# Mutating a nanobody against the GST N-terminal domain of URE2

One glutamate stood out on the target, the GST N-terminal domain of the transcriptional regulator URE2 from Saccharomyces cerevisiae. The starting nanobody surrounded it with a proline, a tyrosine, a phenylalanine and an arginine.

Target sequence: EGYTLFSHRSAPNGFKVAIVLSELGFHYNTIFLDFNLGEHRAPEFVSVNPNARVPALIDHGMDNLSIWESGAILLHLVNKYYKET

Starting nanobody: DVQLVESGGGLVQAGGSLRLSCAASGFTSSDYPLYWGRQAPGKGREWVSGISSNGDRTAYASSVKGRFTISRDNAKNTLYLQMNNLKPEDTALYYCARFGFIIVPGYVTRLYHWGQGTQVTVSS

Here is the predicted structure of the unmutated complex.
């Protein structure tokens, strides 16, 4: 249950996803990746998002489903909220 | 198996120099940023330096900036730390690390893979 958000400390799109997670009352934690040293390009993160970009989200309630692109993430969260309420 | 094996530690007088090496195996080291950390007696682990996968970017803790230089040789899967102007406060177990995280049901957390370390002792 819950979500993990992959983000960068200076990424506006990651901030938007965090706001929506909070406003919809979802529980989540955030993993910040060091883009200066290239953690976003490491194979572990590429397996979450093959485009090597943030934001990316894991939905733990859906067997660790990974979703990336801020628009796709936001649509997923809104649809999840509607289904649950 | 991810393995990181440090070497090059030893006893050195203050003001001296040492060069540490870290041999990486069990993964394609050129795909990863790599890091040096250290742990002084009775203290927690301290991040020391990091280097990007191709070596074009580096970062240093303020306590070592200007004295330590991180580098890598991707053809040899080896990470280096050149330590100059060593001080007694640099005495520590030095270890290299690789970026990672664990995805388990319910959460994700960062997990660096760490080597066993090599002891550096700086006498005054």

That glutamate was target E39 (both chains are numbered sequentially, with no antibody scheme). The binder's CDR1 and CDR2 covered the target stretch from N36 to E44, while CDR3 also reached the strands carrying T4, F6, I31 and I58.

Nothing here was measured: the structures were predicted, and each effect came from comparing computed interfaces. Each step was judged against the parent, meaning the best design up to that point.

## Step 1: S53A

Binder S53 in CDR2 only grazed target L37. Removing its hydroxyl had a neutral predicted effect, and the parent stayed. Alanine was just as marginal, although binder A59 now rested against L37. The hydroxyl probably contributed little.

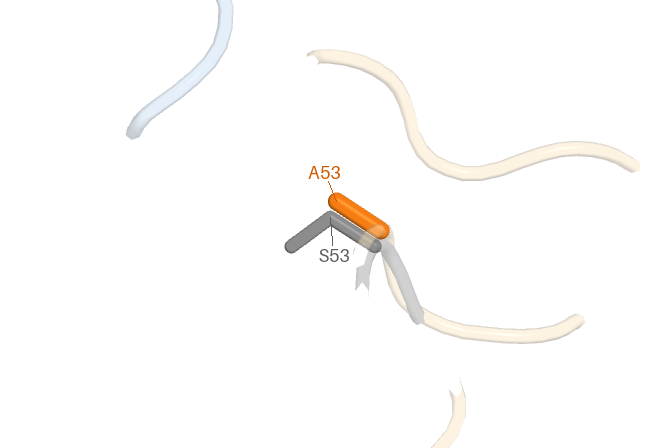
S53A, with no target residue near enough to draw; close-ups show the old side chain in gray, the new one in orange and target residues in blue. Here and below, any dashes link polar atoms that lie close in one sampled model; the text follows the consensus of the predictions, so the two can differ.

## Step 2: F101A

In CDR3, the ring of binder F101 lay against target F6, E44, F45 and V48. The predicted effect of alanine was negative. A101 hardly reached E44, and the contacts of binder R57 with target N36 and binder I103 with target I58 disappeared. A methyl group was likely too small to cover this largely hydrophobic patch.

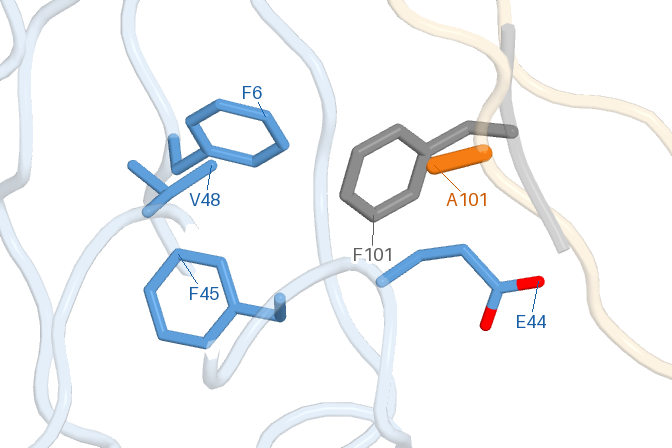
F101A beside target F6, E44, F45 and V48.

## Step 3: V104T+G106H

Both CDR3 residues sat at the edge of the interface, V104 brushing target H60 and N64, and G106 those two plus E1. The predicted effect was positive, and this design became the parent.

T104 made a backbone hydrogen bond to target N64, while H106 lightly touched H60. More polar residues may have suited this polar edge, or replacing glycine may have steadied the loop. The step could not separate the two mutations.

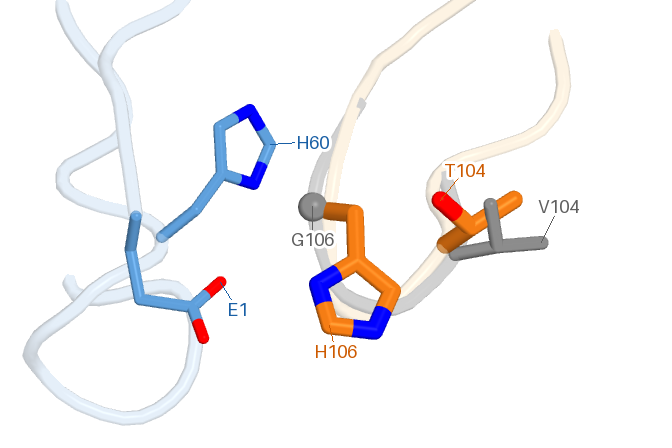
V104T+G106H with target E1 and H60.

## Step 4: F101L

Binder F101 still covered target F6, E44, F45 and V48. Leucine there gave a positive predicted effect and was carried forward.

In this model L101 packed only against E44. Binder Y112 gained a hydrogen bond to target E39, and binder I103 left target I58. The reduced packing did not explain the gain. Possibly leucine fitted more easily than a rigid ring while keeping hydrophobic bulk that alanine lacked.

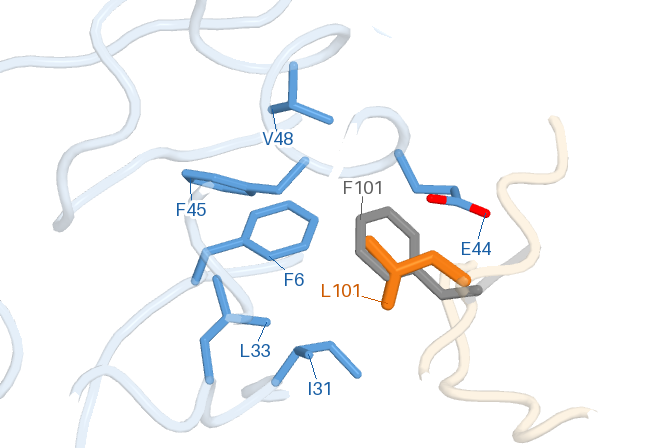
F101L among target F6, I31, L33, E44, F45 and V48.

## Step 5: F99R

Binder F99 in CDR3 rested on target L33, E39 and A42. With arginine the predicted effect was neutral, so phenylalanine stayed.

Despite its charge, R99 only skimmed E39, which lost its hydrogen bonds from binder Y35 and Y112. Y35 bonded to target D34 instead, and binder R57 bonded to the target N36 backbone while nearing the like charge of target R41. These gains and losses may have cancelled.

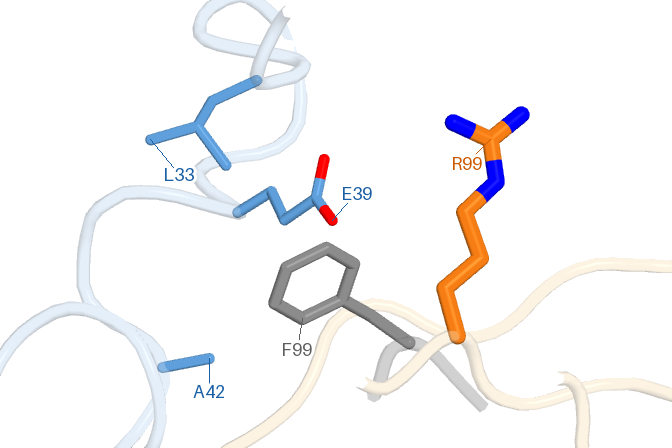
F99R next to target L33, E39 and A42.

## Step 6: I51L+S52M

In CDR2, binder S52 packed against target L37, which I51 scarcely reached. The pair had a negative predicted effect.

L51 held no stable contact, while M52 met target L37 and G38. Binder W47 and Y35 gained contacts with L37, but CDR1 rearranged: P33 moved from target L37 to A42, D31 lost target P43, and Y32 lost A42. The longer methionine may have disturbed the seating of CDR1, though neither mutation was tested alone.

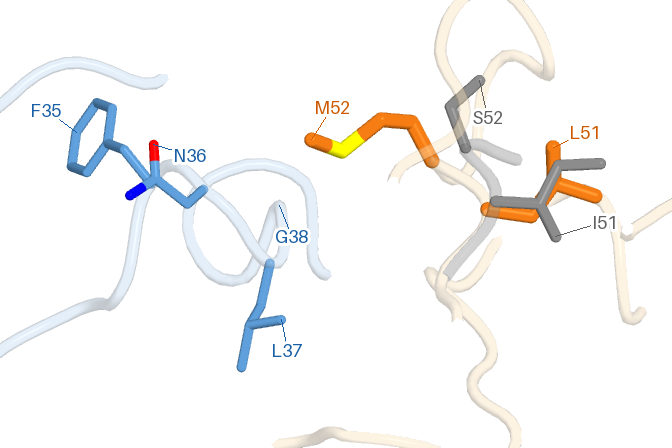
I51L+S52M with target F35, N36, L37 and G38, the old binder overlaid on the new pose.

## Step 7: F99P

Proline replaced the binder ring that spanned target L33, E39 and A42. The prediction was essentially unchanged, and the parent was retained. P99 kept only E39, binder Y112 lost its bond to that glutamate, and binder R57 approached target R41. The contacts did not show why this was tolerated, though a stiffer backbone might have compensated.

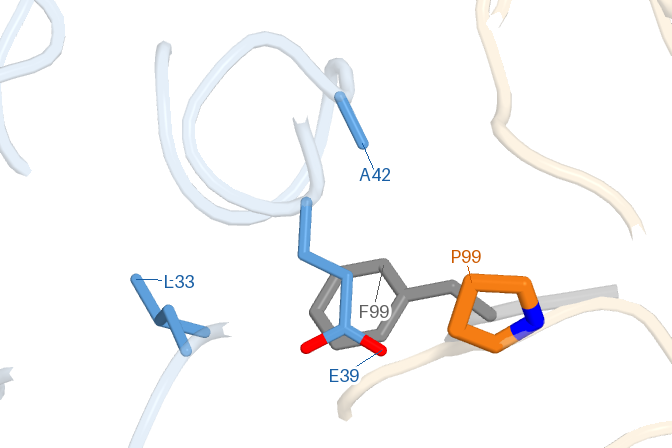
F99P with target L33, E39 and A42.

## Step 8: F99Y

This mutation added a hydroxyl to binder F99, whose ring touched target L33, E39 and A42. Its predicted effect was negative.

Y99 held E39 and A42 but lost L33. Binder Y112 again lost its E39 bond, while binder A59 picked up target L37. Proline had given up L33 without a clear penalty, so the cost more likely came from accommodating a polar group at the tip of a rigid ring.

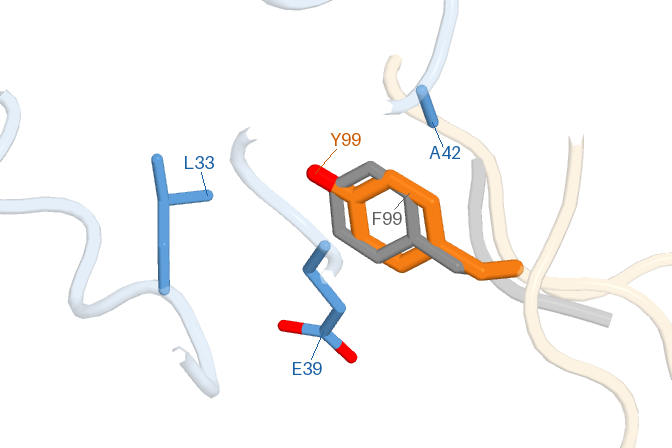
F99Y alongside target L33, E39 and A42.

## Step 9: L101F+H106G

In the parent, binder L101 packed against target E44, and H106 now hydrogen-bonded to target E1. Restoring both starting residues had a strongly negative predicted effect.

F101 spread over target F6, I31, L33, E44 and F45, but G106 could not keep the E1 bond. Binder V108 lost target F6, and binder Y112 lost its E39 bond. The ring may have crowded V108, and the missing histidine may have added to the cost.

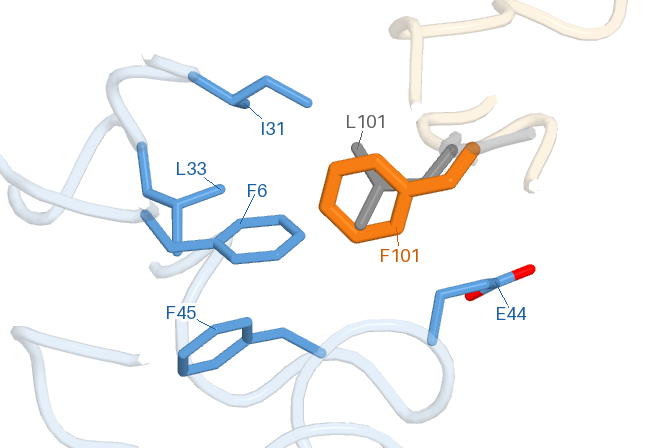
L101F with target F6, I31, L33, E44 and F45.

## Step 10: T58K

Binder T58 in CDR2 made only glancing contact with target N36 and L37. Lysine was neutral in the prediction and was not kept. K58 merely brushed L37 and formed no salt bridge, suggesting that this side chain lay mostly outside the interface.

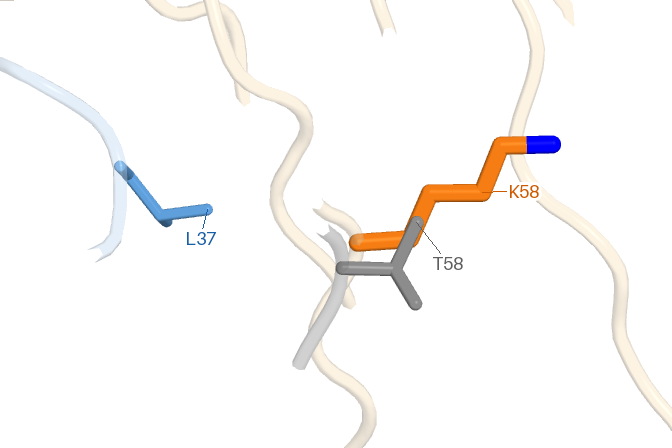
T58K near target L37.

## Step 11: L101Y

Tyrosine took the place of binder L101, which leaned on target E44. The predicted effect was large and negative.

Y101 contacted target F6, I31, L33 and E44, while binder F99 lost L33, V108 lost F6, and Y112 lost its bond to target E39. As in step 9, the aromatic ring seemed to win surface at the expense of its neighbours.

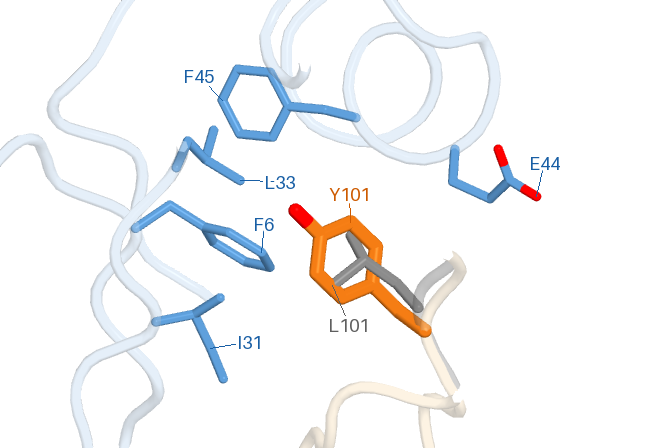
L101Y among target F6, I31, L33, E44 and F45.

## Step 12: P105V

Binder P105 in CDR3 formed a backbone hydrogen bond to target H60. For valine, the predicted effect came out negative. V105 lost the bond and only grazed H60 and N64, although binder S53 and R57 gained hydrogen bonds to target R41 and the N36 backbone, respectively. A beta-branched residue may have fitted this part of the loop poorly.

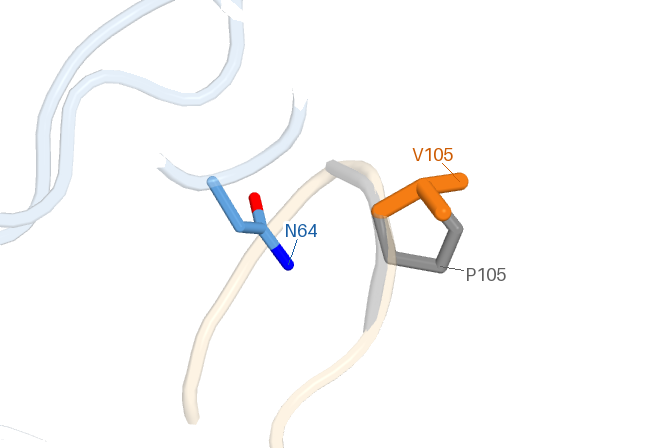
P105V beside target N64.

## Step 13: P105N

The same binder proline, with its backbone bond to target H60, was changed to asparagine. The predicted effect was negligible, and proline stayed.

N105 also lost the bond, lying loosely by target E1, H60 and N64. Binder I103 regained target I58, while binder R57 and Y112 lost their contacts with N36 and E39. Asparagine's ease in turns suggested that loop shape mattered more here than the H60 bond.

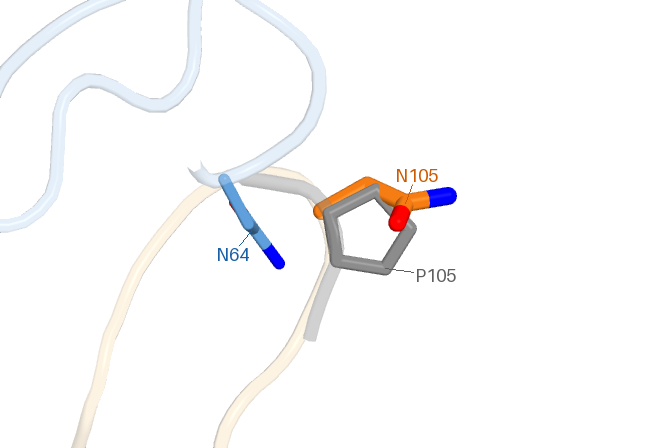
P105N beside target N64.

## Step 14: Y107G

Despite its size, binder Y107 in CDR3 hardly touched target T4 and H60. Glycine produced a slightly positive predicted effect and joined the parent.

G107 was similarly detached, but binder I103 now packed against target I58, while binder Y112 lost its E39 bond. Step 13 had shown that exchange without a gain, so the small benefit may have come from extra backbone freedom.

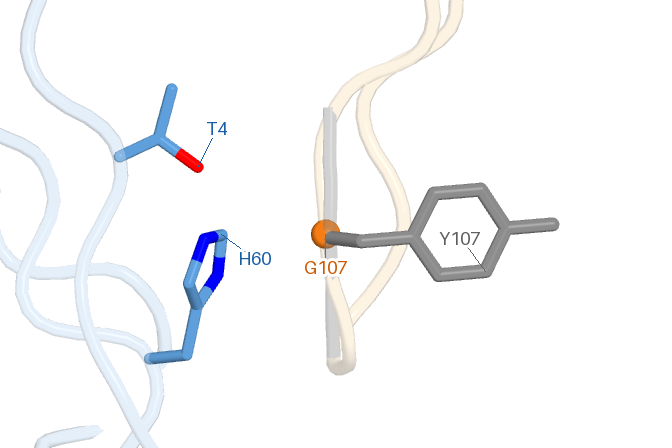
Y107G with target T4 and H60.

## Step 15: V108M

Binder V108 in CDR3 sat on the target strand residues T4, F6 and I31. Methionine's predicted effect was strongly negative.

M108 packed against T4, F6 and I58, with backbone hydrogen bonds to target T4, N29 and H60. Meanwhile binder I103 lost I58, T104 lost its bond to target N64, and L101 traded target F45 for I31. The longer side chain probably pushed the rest of CDR3 out of position.

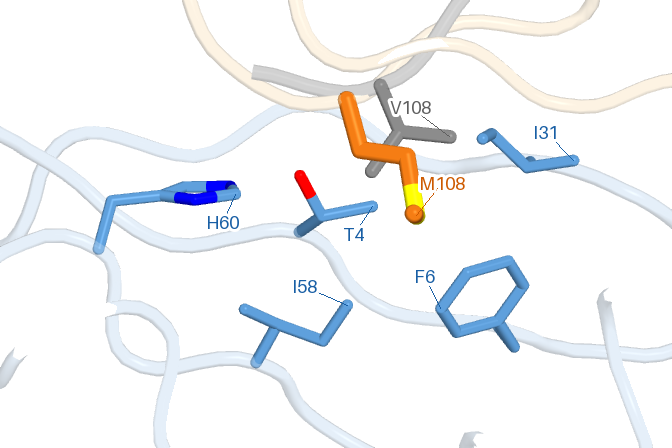
V108M among target T4, F6, I31, I58 and H60.

## Step 16: L101F+H106G

This pair was tried again with G107 present. In that parent, binder L101 touched target F6, E44 and F45, and H106 bonded to target E1. Once more the predicted effect was strongly negative.

F101 added target V48 and binder I103 reached target N64, but the E1 bond vanished, and binder V108 and R110 both lost target I31. Broader contact at 101 again coincided with poorer packing at 108, though the two mutations' shares remained unresolved.

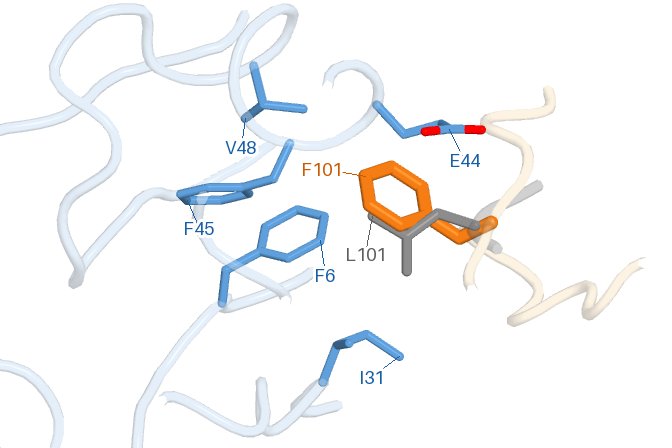
L101F with target F6, I31, E44, F45 and V48.

## Step 17: F99L

Binder F99 still bridged target L33, E39 and A42. A negative predicted effect followed the change to leucine. L99 retained only E39, and binder L101 slipped off target F6. Since arginine and proline had been tolerated in an earlier parent, reduced packing at 99 was an incomplete explanation, and the shift at 101 may have mattered.

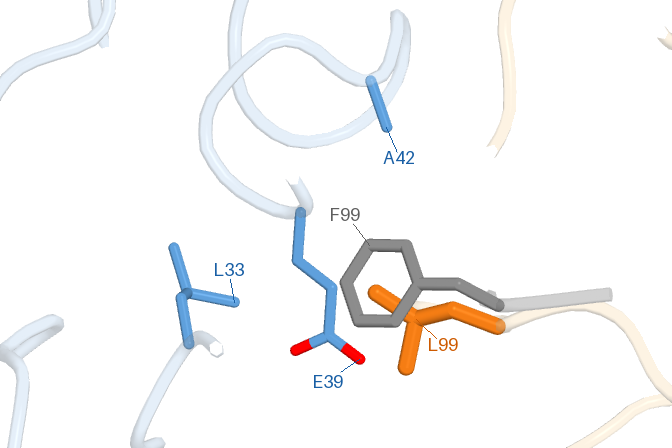
F99L next to target L33, E39 and A42.

## Step 18: R57N

In CDR2, binder R57 both packed against target N36 and hydrogen-bonded to it. The predicted effect of asparagine was negative.

N57 kept the packing but lost the bond, probably for lack of reach. Farther away, binder I103 lost target I58 and binder R110 lost target I31, although Y112 regained its E39 bond, so the cost may not have been purely local.

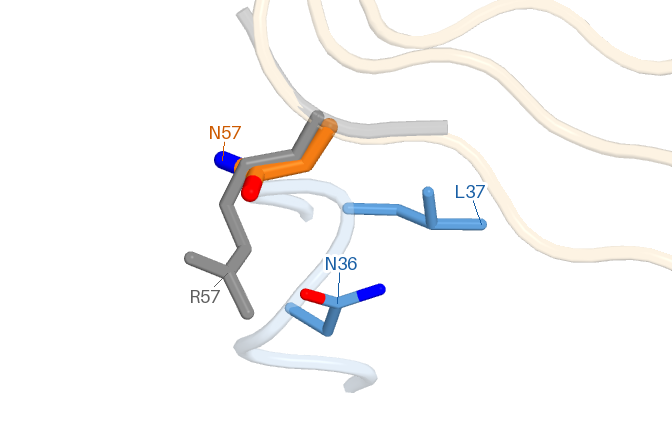
R57N with target N36 and L37.

## The best design and what this target wants

The best design came from step 14 and carried F101L+V104T+G106H+Y107G. Against the start, its predicted effect was strongly positive, with moderate confidence in the modelled interface.

Final nanobody: DVQLVESGGGLVQAGGSLRLSCAASGFTSSDYPLYWGRQAPGKGREWVSGISSNGDRTAYASSVKGRFTISRDNAKNTLYLQMNNLKPEDTALYYCARFGLIITPHGVTRLYHWGQGTQVTVSS

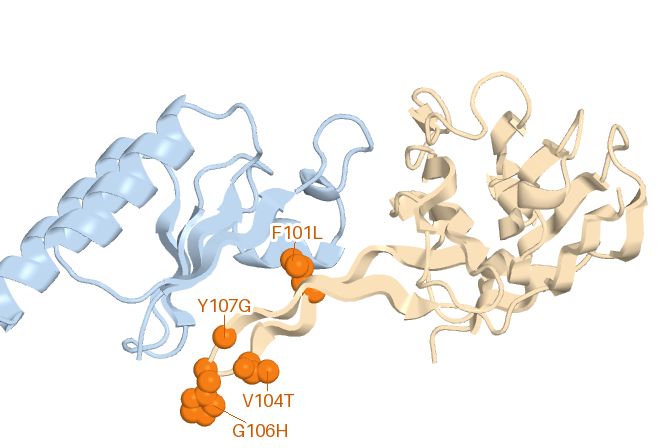
The final complex, with the target in pale blue, the binder in pale orange and side chains that differ from the start as orange spheres.

The predictions favored a binder that paired the target's two central glutamates with polar partners: Y35 and R110 for E39, and Y32 and R98 for E44. These were never mutated, so their importance was inferred from contacts alone. Nearby, small binder residues P33 and S52 lay against target L37, and the long R57 reached target N36.

On the hydrophobic patch around target F6, the predictions favored modest aliphatic side chains, with leucine at binder 101 and valine at 108. At the polar edge, they favored T104 and H106 together, proline or asparagine at 105 and, slightly, glycine at 107. Position 99 accepted phenylalanine, arginine or proline.

The predictions argued against alanine or aromatic rings at 101, methionine at 108, valine at 105, tyrosine or leucine at 99, asparagine at 57, and I51L+S52M. Larger side chains repeatedly gained contacts while their neighbours lost them, so predicted binding seemed to depend on how well each loop fitted as a whole.